Client: How does a binder grip a helical surface where acidic side chains sit right beside greasy ones? The target is a Sel1 repeat family protein from Bacteroidaceae, possibly just one domain of it, and the binder is a nanobody.

Target sequence: MADPQYQNQKAYEYGKALGLCGKGQAALVHGNYKEAFDAFEEAMKLENAEAMFFIGVCCELGMGVNVNHELAKECYSLGSQYGSINAKQAIERINQNGFWPATDQTRQNFRNALKMQIEIQGNAAMMNRNFNNSNQSNSTKDYGACPNCHGTGRCTMCAGRGEWKDNNGIYHDCSICHGGGQCPSCHGSGKLR

Starting nanobody: QVQLVESGGGLVQAGGSLRLSCAASGFTNYVWRMEWYRQAPGKEREGVALIYRGGHGTRYADSVKGRFTISRDNAKNTVYLQMNSLKPEDTAVYYCNVIEMERITDPKSYWGQGTQVTVSA

A model of the two together, with the target as the first chain:
């Protein structure tokens, strides 16, 4: 186990990075590209994998930053190594089909898709809270939610980071998720199987 | 003001091991990634390994995969290169390179002066 003070600092940084990534997504949906890019950059510096994906998209589509395909690929590659499925899929898309054109239509299409994804996630979270309050069934915080990660899909040992720091200060892949950051019981789905 | 101090080079027989260190200081912005390069006599400088600040993102040259391991200690701002199963073709001056940024769109690169690694047959 890592030192408790180190674990507290890492937990704080993890939560802050989630909030910053969410702030970036909200700003992106509203077309506030500079604000979105700045928030994603802060979250990336705190090692948030999805923020690395979103920075890649910003660089690919020119949202808050000039188009930069090399930087986009670097951010997607890093996000993939940190466990972002979206970043991995972006690399595969680019290898097969090339970069998306940086047009207003492409930016709007992405924003629309992001808005829908946020609404779906919000509705799922709302249902979970309501169901938990109903006291209908102890089996049922979420029907189908993985009991190990409680629906997050993240490895609980490393909190999705995929690594830990030993007593000599050397980083190692998490022994539970083996560097992927994904819950080993559901393999990142957040659902029972 | 920025200082990069490489150490750990030397003479070693083939099959042996060395551990290089690069202690970085004087940075006022975010150190994004740290890298090792090498330059053999008569050859161009080539990338060997890199590591991002979080320690997750690493990359290796194909010629060193499985033999070399890059790591870092953020508390000491130090990057390491563990070199195992050394071969004569690994003989080179090894350079530490540090990428600092205030913004990801404007990175700055700093180089050390290098440390000699010589692998005898």
């Amino acid at each position: 186990m890592a030192d408790p003070q180190y674990q507290n600092q890492k937990a704080y940084e993890y939560g802050k990075a989630l909030g910053l990534c969410g702030k970036g997504q909200a700003a992106l949906v509203h077309g506030n590209y500079k604000e979105a890019f700045d928030a994603f950059e802060e979250a990336m510096k705190l090692e948030n994998a999805e923020a690395m994906f979103f920075i890649g998209v910003c660089c690919e589509l020119g949202m808050g930053v000039n188009v930069n395909h090399e930087l986009a690929k670097e951010c997607y590659s890093l996000g993939s190594q940190y466990g972002s499925i979206n970043a991995k899929q972006a690399i595969e898309r680019i290898n097969q089909n090339g970069f998306w054109p940086a047009t207003d239509q492409t930016r709007q299409n992405f924003r629309n898709a992001l808005k829908m994804q946020i609404e779906i996630q919000g509705n799922a979270a709302m249902m979970n809270r309501n169901f938990n309050n109903s006291n209908q069934s102890n089996s049922t915080k979420d029907y189908g939610a993985c009991p190990n990660c409680h629906g997050t899909g993240r490895c609980t040992m490393c909190a999705g980071r995929g690594e830990w720091k030993d007593n000599n200060g050397i980083y190692h892949d998490c022994s539970i998720c083996h560097g992927g950051g994904q819950c080993p019981s559901c393999h990142g789905s957040g659902k029972l199987r | 003001q920025v200082q990069l101090v490489e150490s750990g080079g030397g003479l070693v027989q083939a099959g042996g091991s060395l551990r290089l260190s690069c202690a970085a200081s004087g940075f006022t912005n975010y150190v994004w990634r740290m890298e090792w390069y090498r330059q053999a006599p008569g050859k161009e400088r080539e990338g060997v390994a890199l590591i991002y600040r979080g320690g997750h993102g690493t990359r290796y040259a194909d010629s060193v995969k499985g033999r070399f391991t890059i790591s870092r200690d953020n508390a000491k701002n130090t990057v390491y290169l563990q070199m195992n199963s050394l071969k004569p073709e690994d003989t080179a001056v090894y350079y530490c390179n540090v990428i600092e940024m205030e913004r990801i769109t404007d990175p700055k690169s700093y180089w050390g002066q290098g440390t000699q690694v010589t692998v005898s047959a």

Consultant: It has to cover the nonpolar patches without stranding the neighbouring charges. Numbering runs sequentially along each chain, without an antibody scheme. At the start, the nanobody's Trp32, Tyr52 and Ile104 together cover the target's Phe37, Met44, Leu71 and Leu78. Its Arg33 pairs with the target's Glu74, and its Arg103 with Asp38 and Glu41. All structures and effects here come from computation, with no experiment behind them.

Client: The first mutant is Arg53Gln/Gly54Ser/Lys108Ile. In CDR2, Arg53 grazes the target's Glu47 and the Gly54 backbone hydrogen-bonds to it. Lys108 in CDR3 has no stable contact.

Consultant: This is predicted to diminish binding. Ser54 rests against Glu47 and hydrogen-bonds to the target's Tyr82, while Gln53 only brushes both and Ile108 makes no lasting contact. The nanobody shifts, losing Tyr52's packing against Glu74 and the bond from its Thr58 backbone to the target's Gln81, which may outweigh the new bond.

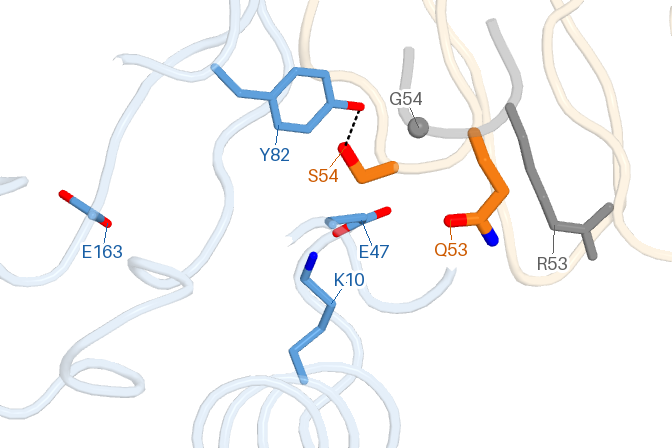
Gly54Ser and Arg53Gln near the target's Glu47 and Tyr82, with old side chains gray, new ones orange and target residues blue. Throughout, dashed lines are the polar contacts of just the one model drawn; the text goes by what most predictions agree on, which may be fewer bonds.

Client: What about Arg53Gln/Gly54Ser alone, changing the same neighbours of Glu47?

Consultant: Again the predicted effect is negative, so the loss does not require Ile108. Ser54 bonds to Tyr82, Gln53 has no stable partner, and the nanobody shifts. The pair seems to seat CDR2 less well, and the starting design remains the running best.

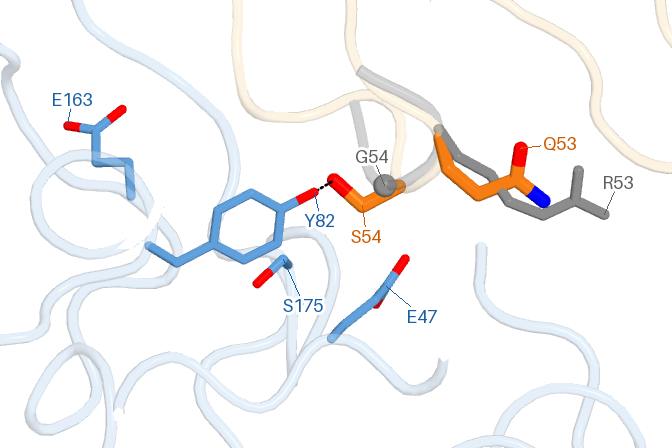
Gly54Ser and Arg53Gln with the target's Glu47 and Tyr82.

Client: Next is Gly55Phe/Arg103Lys/Thr105Ile. Gly55 skims the target's Tyr82. Arg103 pairs with Asp38 and Glu41 but sits near the like-charged Lys34, and Thr105 lightly touches Phe37, Val65 and Leu71.

Consultant: The modelled interface deteriorates severely, and no reliable binding arrangement emerges. A ring in place of glycine could strain the CDR2 turn, but the blame cannot be assigned to one replacement.

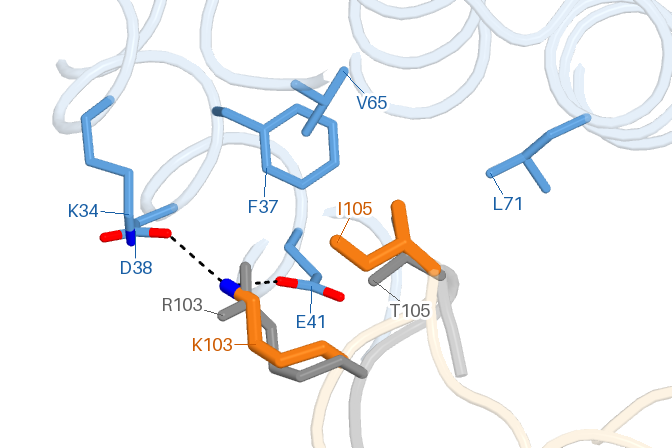
Arg103Lys and Thr105Ile with the target's Phe37, Asp38, Glu41 and Val65.

Client: And Tyr30Phe/Arg53Gln/Met101Trp? Tyr30 in CDR1 lies against the target's Lys45, Arg53 grazes Glu47, and Met101 in CDR3 brushes Met44 and Lys45.

Consultant: That combination is predicted to boost binding and becomes the running best. Phe30 stays against Lys45, and Trp101 lies over Glu41 and Lys45. Gln53 meets Glu47 and bonds through its backbone to Tyr82. The nanobody shifts, giving up Glu102's backbone bond to Lys45 and Ile104's packing against Glu41. A broad indole plausibly suits the carbon stems of charged side chains, though the credit belongs to the set.

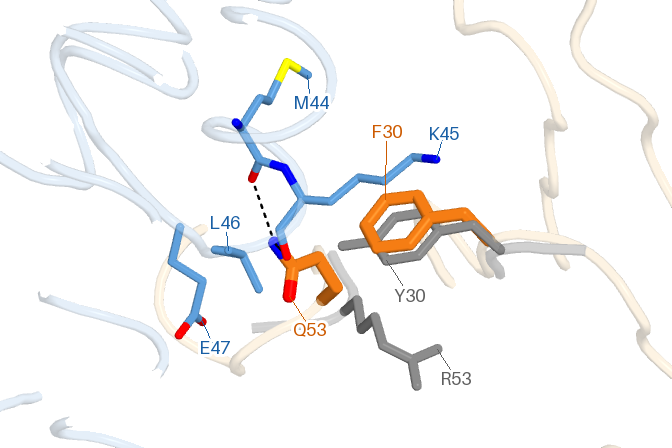
Arg53Gln and Tyr30Phe with the target's Met44, Lys45 and Glu47.

Client: From there, consider Tyr52Arg/Gly54Gln/Arg103Leu. Tyr52 hydrogen-bonds to Glu74 and rests on it and Leu78. Gly54 now only skims Glu47 and Tyr82, and Arg103 holds its salt bridges.

Consultant: It is predicted to be highly damaging, with no dependable placement of the nanobody. Leucine cannot pair with Asp38 or Glu41, and the tyrosine ring goes too, so both ends of the interface may suffer.

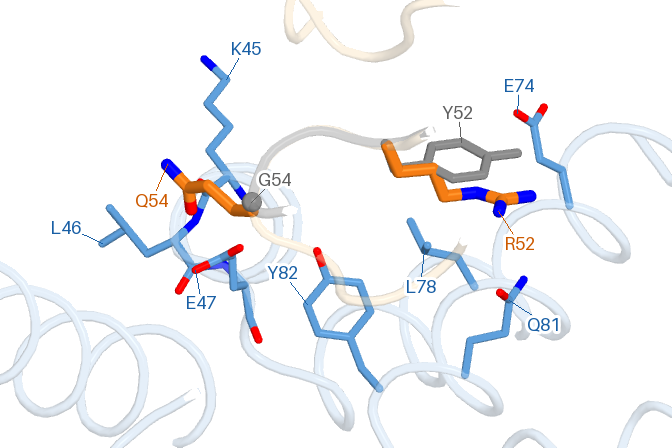
Tyr52Arg and Gly54Gln, superimposed on the earlier design's pose, with the target's Glu47, Glu74, Leu78 and Tyr82.

Client: How about Tyr52Trp/Gly55Leu/Ile104Phe? Besides Tyr52 on Glu74 and Leu78 and Gly55 near Tyr82, this changes Ile104, which nestles against Phe37, Met44 and Leu71 and bonds through its backbone to Glu41.

Consultant: Predicted binding drops sharply, and the complex has no trustworthy geometry. Every replacement adds bulk, so crowding is a reasonable guess, though its location is unclear.

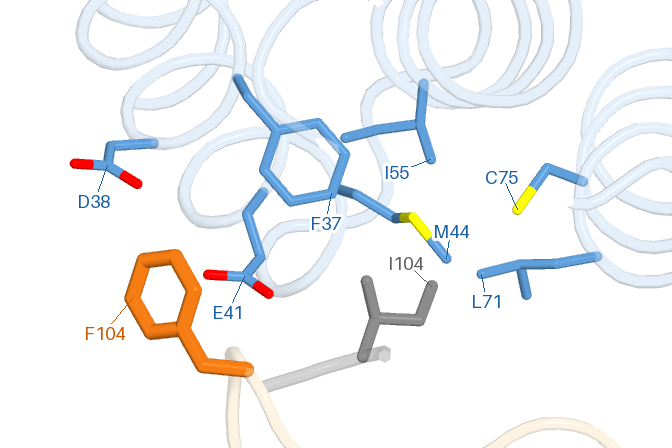
Ile104Phe, overlaid on the earlier design's pose, among the target's Phe37, Met44, Ile55 and Leu71.

Client: What does Gly54Ser do by itself, where the glycine skims Glu47 and Tyr82?

Consultant: It is predicted to be tolerated, with no real change, and is not kept. Ser54 bonds to Glu47 through backbone and side chain, and Ile104 regains its packing against Glu41. Gln53 loses its bond to Tyr82, so the gains and losses may cancel.

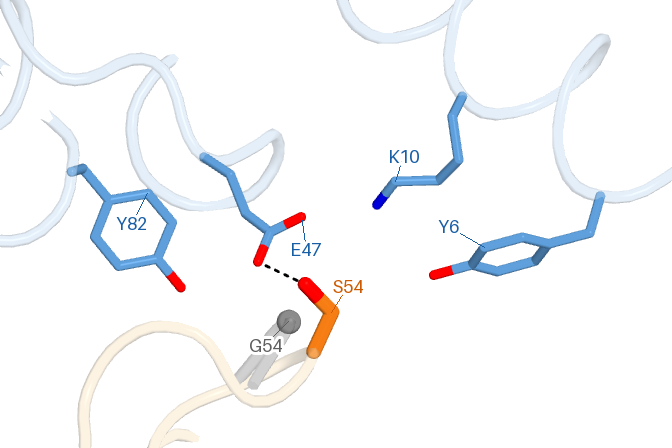
Gly54Ser beside the target's Glu47 and Tyr82.

Client: And Tyr52Ser, which swaps the residue on Glu74 and Leu78 for a shorter one that still has a hydroxyl?

Consultant: The predicted effect is strongly negative. Ser52 bonds to Glu47 and Tyr82 instead. Arg33's salt bridge to Glu74 disappears, as do the backbone bonds from Gln53 to Tyr82 and Thr58 to Gln81. Tyrosine's reach and ring apparently help position the contacts around it.

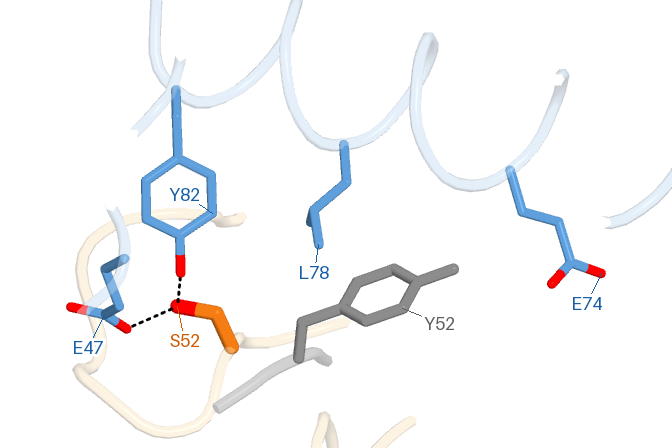
Tyr52Ser with the target's Glu47, Glu74, Leu78 and Tyr82.

Client: Tyr52Arg alone would put a positive charge where the tyrosine meets Glu74 and Leu78.

Consultant: It is predicted to diminish binding, though less than serine. Arg52 keeps contact with Leu78 but forms no salt bridge with Glu74, and Thr58 loses Gln81, despite some added CDR3 contact with Met44 and Lys45. A long chain probably replaces part of the ring's packing, but a nearby opposite charge does not guarantee a pair.

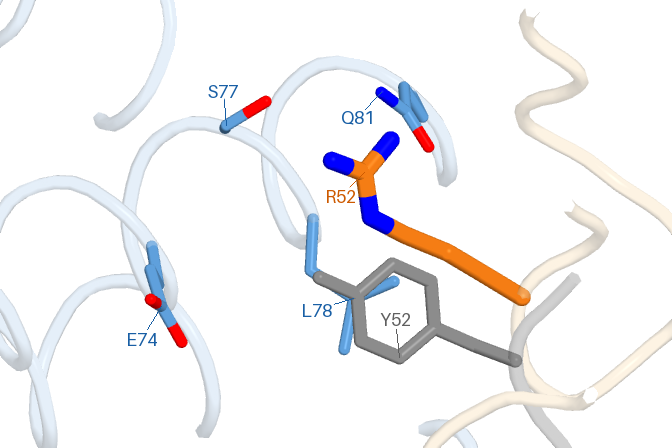
Tyr52Arg with the target's Glu74, Leu78 and Gln81.

Client: Then Leu50Met/Arg103Lys? Leu50 in CDR2 has no regular contact with the target, and Arg103 pairs with Asp38 and Glu41.

Consultant: The modelled interface deteriorates. Lys103 keeps both salt bridges and Met50 stays off the target, so the contacts do not explain it. Arginine's flat guanidinium may hold carboxylates better than lysine's amine, but methionine could equally be responsible.

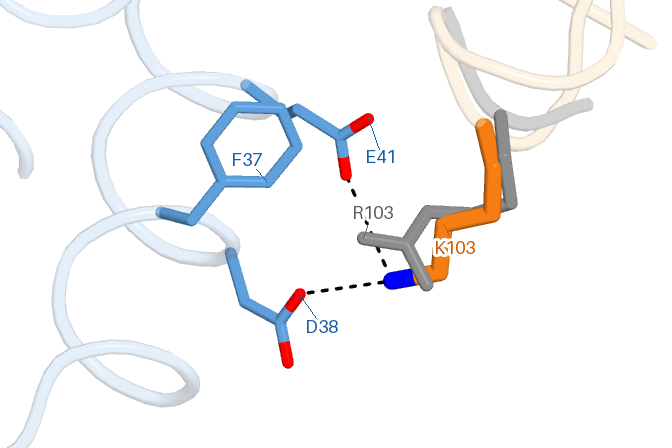
Arg103Lys with the target's Phe37, Asp38 and Glu41.

Client: What of Ile51Val? That CDR2 residue also has no stable target contact.

Consultant: This is predicted to be advantageous, and it joins the running best. Val51 stays off the target too, but Ile104 regains its packing against Glu41. Removing a methyl group may let the loops settle differently, although the contacts show no direct link.

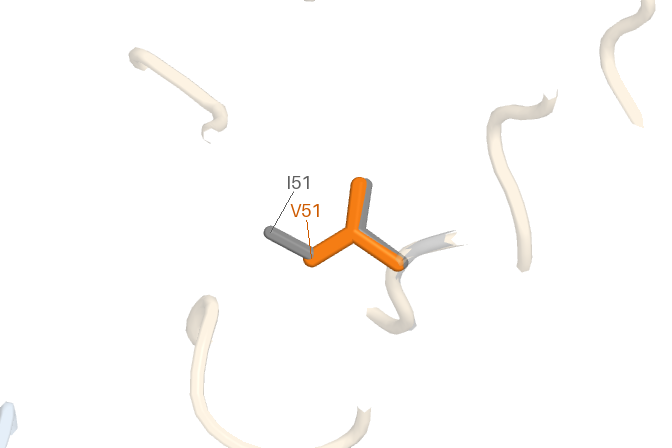
Ile51Val, with the old binder superimposed on the new pose and no target residue near enough to draw.

Client: Phe30Tyr would restore the original hydroxyl on the ring lying against Lys45.

Consultant: The predicted effect is negative, so Phe30 stays. Tyr30 lies against Lys45 just the same, with no hydrogen bond to the target. Perhaps the hydroxyl sheds water without gaining a partner. This comparison does isolate a preference for phenylalanine.

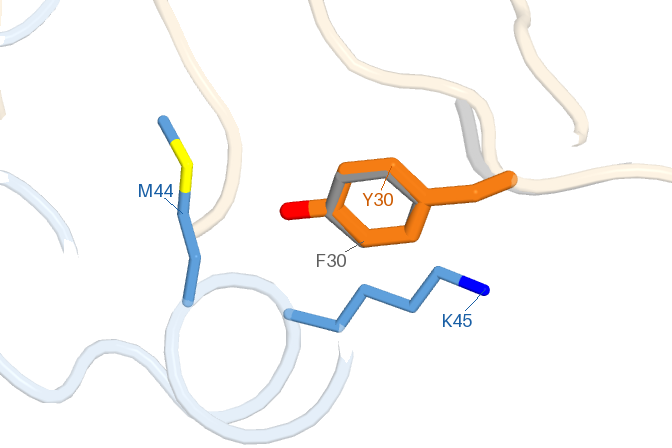
Phe30Tyr beside the target's Met44 and Lys45.

Client: Next comes Gly54Ser/Lys108Ile/Ser109Asn. The Gly54 backbone now bonds to Glu47 again, while both CDR3 residues lack lasting contacts.

Consultant: It is predicted to be tolerated, scarcely differing from the running best, which stands. Ser54 adds a side-chain bond to Glu47, and the nanobody's His56 bonds to the Gln81 backbone, but Gln53 loses its bond to Tyr82. Ile108 and Asn109 remain unengaged. It looks like another even exchange.

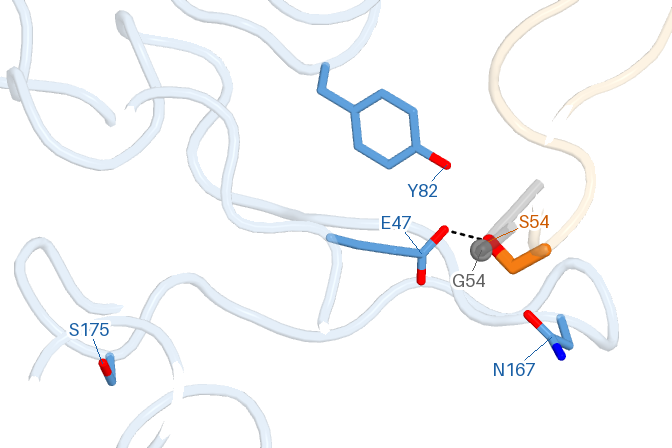
Gly54Ser with the target's Glu47 and Tyr82.

Client: And Leu50Gly/Gly54Ser? Leu50 is off the target, and Gly54 has that backbone bond to Glu47.

Consultant: The modelled interface improves, and both replacements enter the running best. Gly50 has no target contact. Ser54 and His56 make the bonds just described, Gln53 again releases Tyr82, and Arg103 is no longer close to the repelling Lys34. Since serine was neutral in the previous mutant, the room left by Gly50 may help, but Leu50Gly is not tested alone.

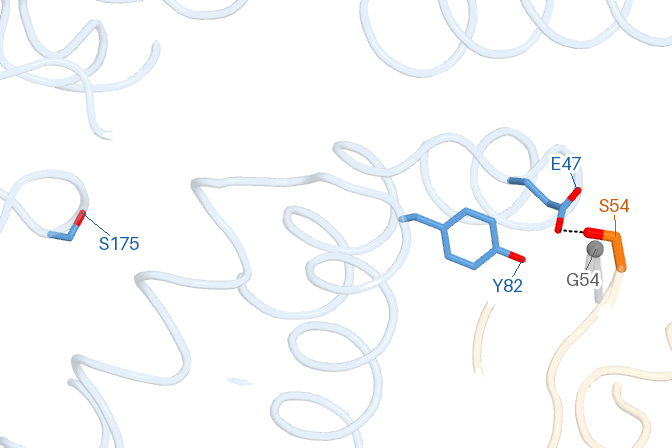
Gly54Ser near the target's Glu47, Tyr82 and Ser175.

Client: What happens with Phe30Gln/Tyr52Lys, replacing the ring on Lys45 and the ring on Glu74 and Leu78?

Consultant: Binding is predicted to diminish greatly, and no credible complex forms. Flexible polar chains probably cannot supply the same flat packing surfaces, though their separate costs are unknown.

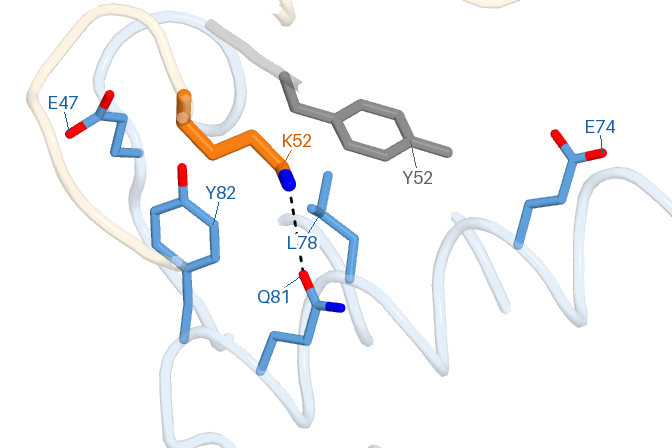
Tyr52Lys with the target's Glu74, Leu78 and Gln81.

Client: And Tyr52Pro/Glu102Thr? Tyr52 has its usual partners, and Glu102 in CDR3 just brushes Glu41 and Lys45.

Consultant: That is predicted to be very damaging, leaving the nanobody's position uncertain. Proline lacks tyrosine's hydroxyl and reach, and may distort the backbone. Thr102 cannot be judged separately.

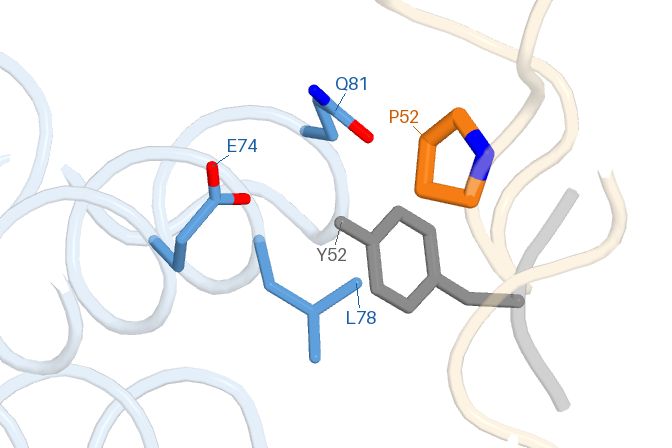
Tyr52Pro with the target's Glu74, Leu78 and Gln81.

Client: What about Tyr52Ala, leaving a methyl group facing Glu74 and Leu78?

Consultant: The modelled interface deteriorates markedly. Ala52 hardly reaches Leu78. His56 and Thr58 lose their bonds to Gln81, and Gln53 loses one to the Met44 backbone, while Glu102 regains its bond to Lys45. As with serine, a small residue seems to leave CDR2 unsupported.

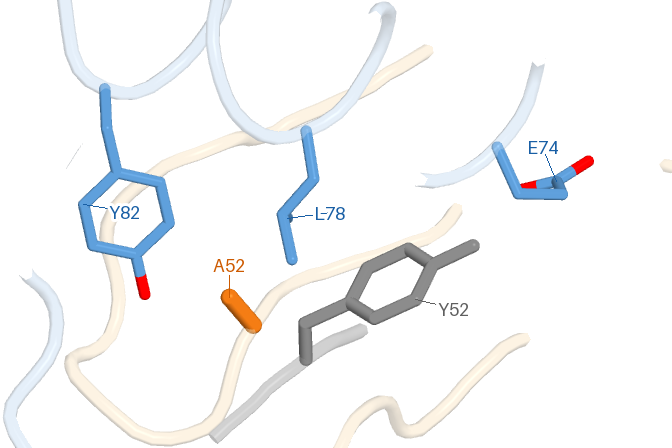
Tyr52Ala with the target's Glu74, Leu78 and Tyr82.

Client: And Tyr52Phe/Ile104Ser? Tyr52 bonds to Glu74 and covers Leu78, while Ile104 sits against Phe37, Glu41, Met44 and Leu71.

Consultant: The predicted effect is heavily negative, with no convincing docked arrangement. Phenylalanine cannot make the side-chain bond to Glu74, and serine would leave a greasy patch uncovered. Either or both could be the cause.

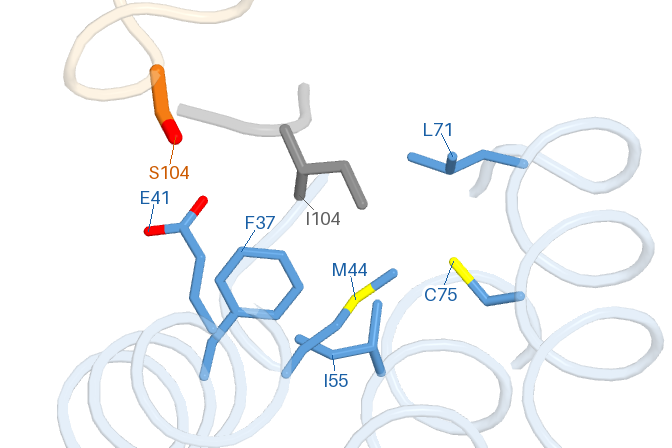
Ile104Ser, placed on the earlier design's pose, among the target's Phe37, Glu41, Met44 and Leu71.

Client: Which design comes out best overall?

Consultant: The one carrying Tyr30Phe/Leu50Gly/Ile51Val/Arg53Gln/Gly54Ser/Met101Trp. It is predicted to bind far better than the start, and its interface is modelled with confidence.

Final nanobody: QVQLVESGGGLVQAGGSLRLSCAASGFTNFVWRMEWYRQAPGKEREGVAGVYQSGHGTRYADSVKGRFTISRDNAKNTVYLQMNSLKPEDTAVYYCNVIEWERITDPKSYWGQGTQVTVSA

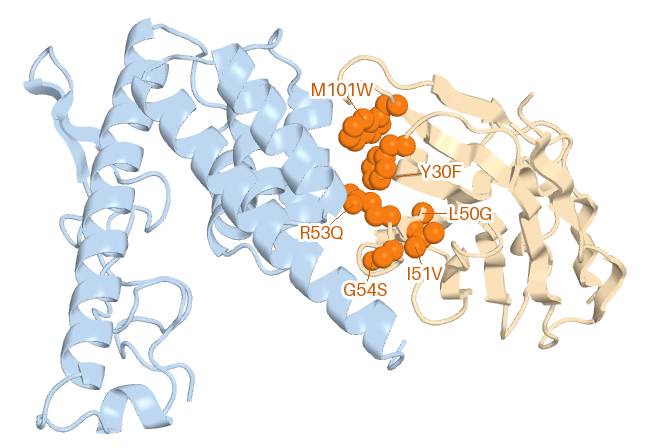
The final complex, with the target pale blue, the binder pale orange and side chains differing from the start as orange spheres.

Client: So what does this target want from a binder?

Consultant: The predictions favor nonpolar cover edged with well-placed polar partners. The clearest case is the nanobody's Tyr52, which covers the target's Leu78 and bonds to Glu74, supported by Trp32 and by salt bridges from Arg33 and Arg59. In CDR3, the favored design keeps the branched, greasy Ile104 against Phe37, Met44 and Leu71, with Arg103 pairing with Asp38 and Glu41, although neither is changed alone.

Around the target's Lys45, the predictions favor the rings of Phe30 and Trp101. Its Glu47 accepts the neutral polar Gln53 and Ser54, and its Gln81 takes bonds from His56 and Thr58. Away from direct contact, they favor the smaller Val51 and, in company with Ser54, Gly50.

They argue against replacing Tyr52, especially with something small, and against a hydroxyl on the ring at position 30. More tentatively, since these come only in combinations, they disfavor bulk at position 55 and any replacement of Arg103 or Ile104.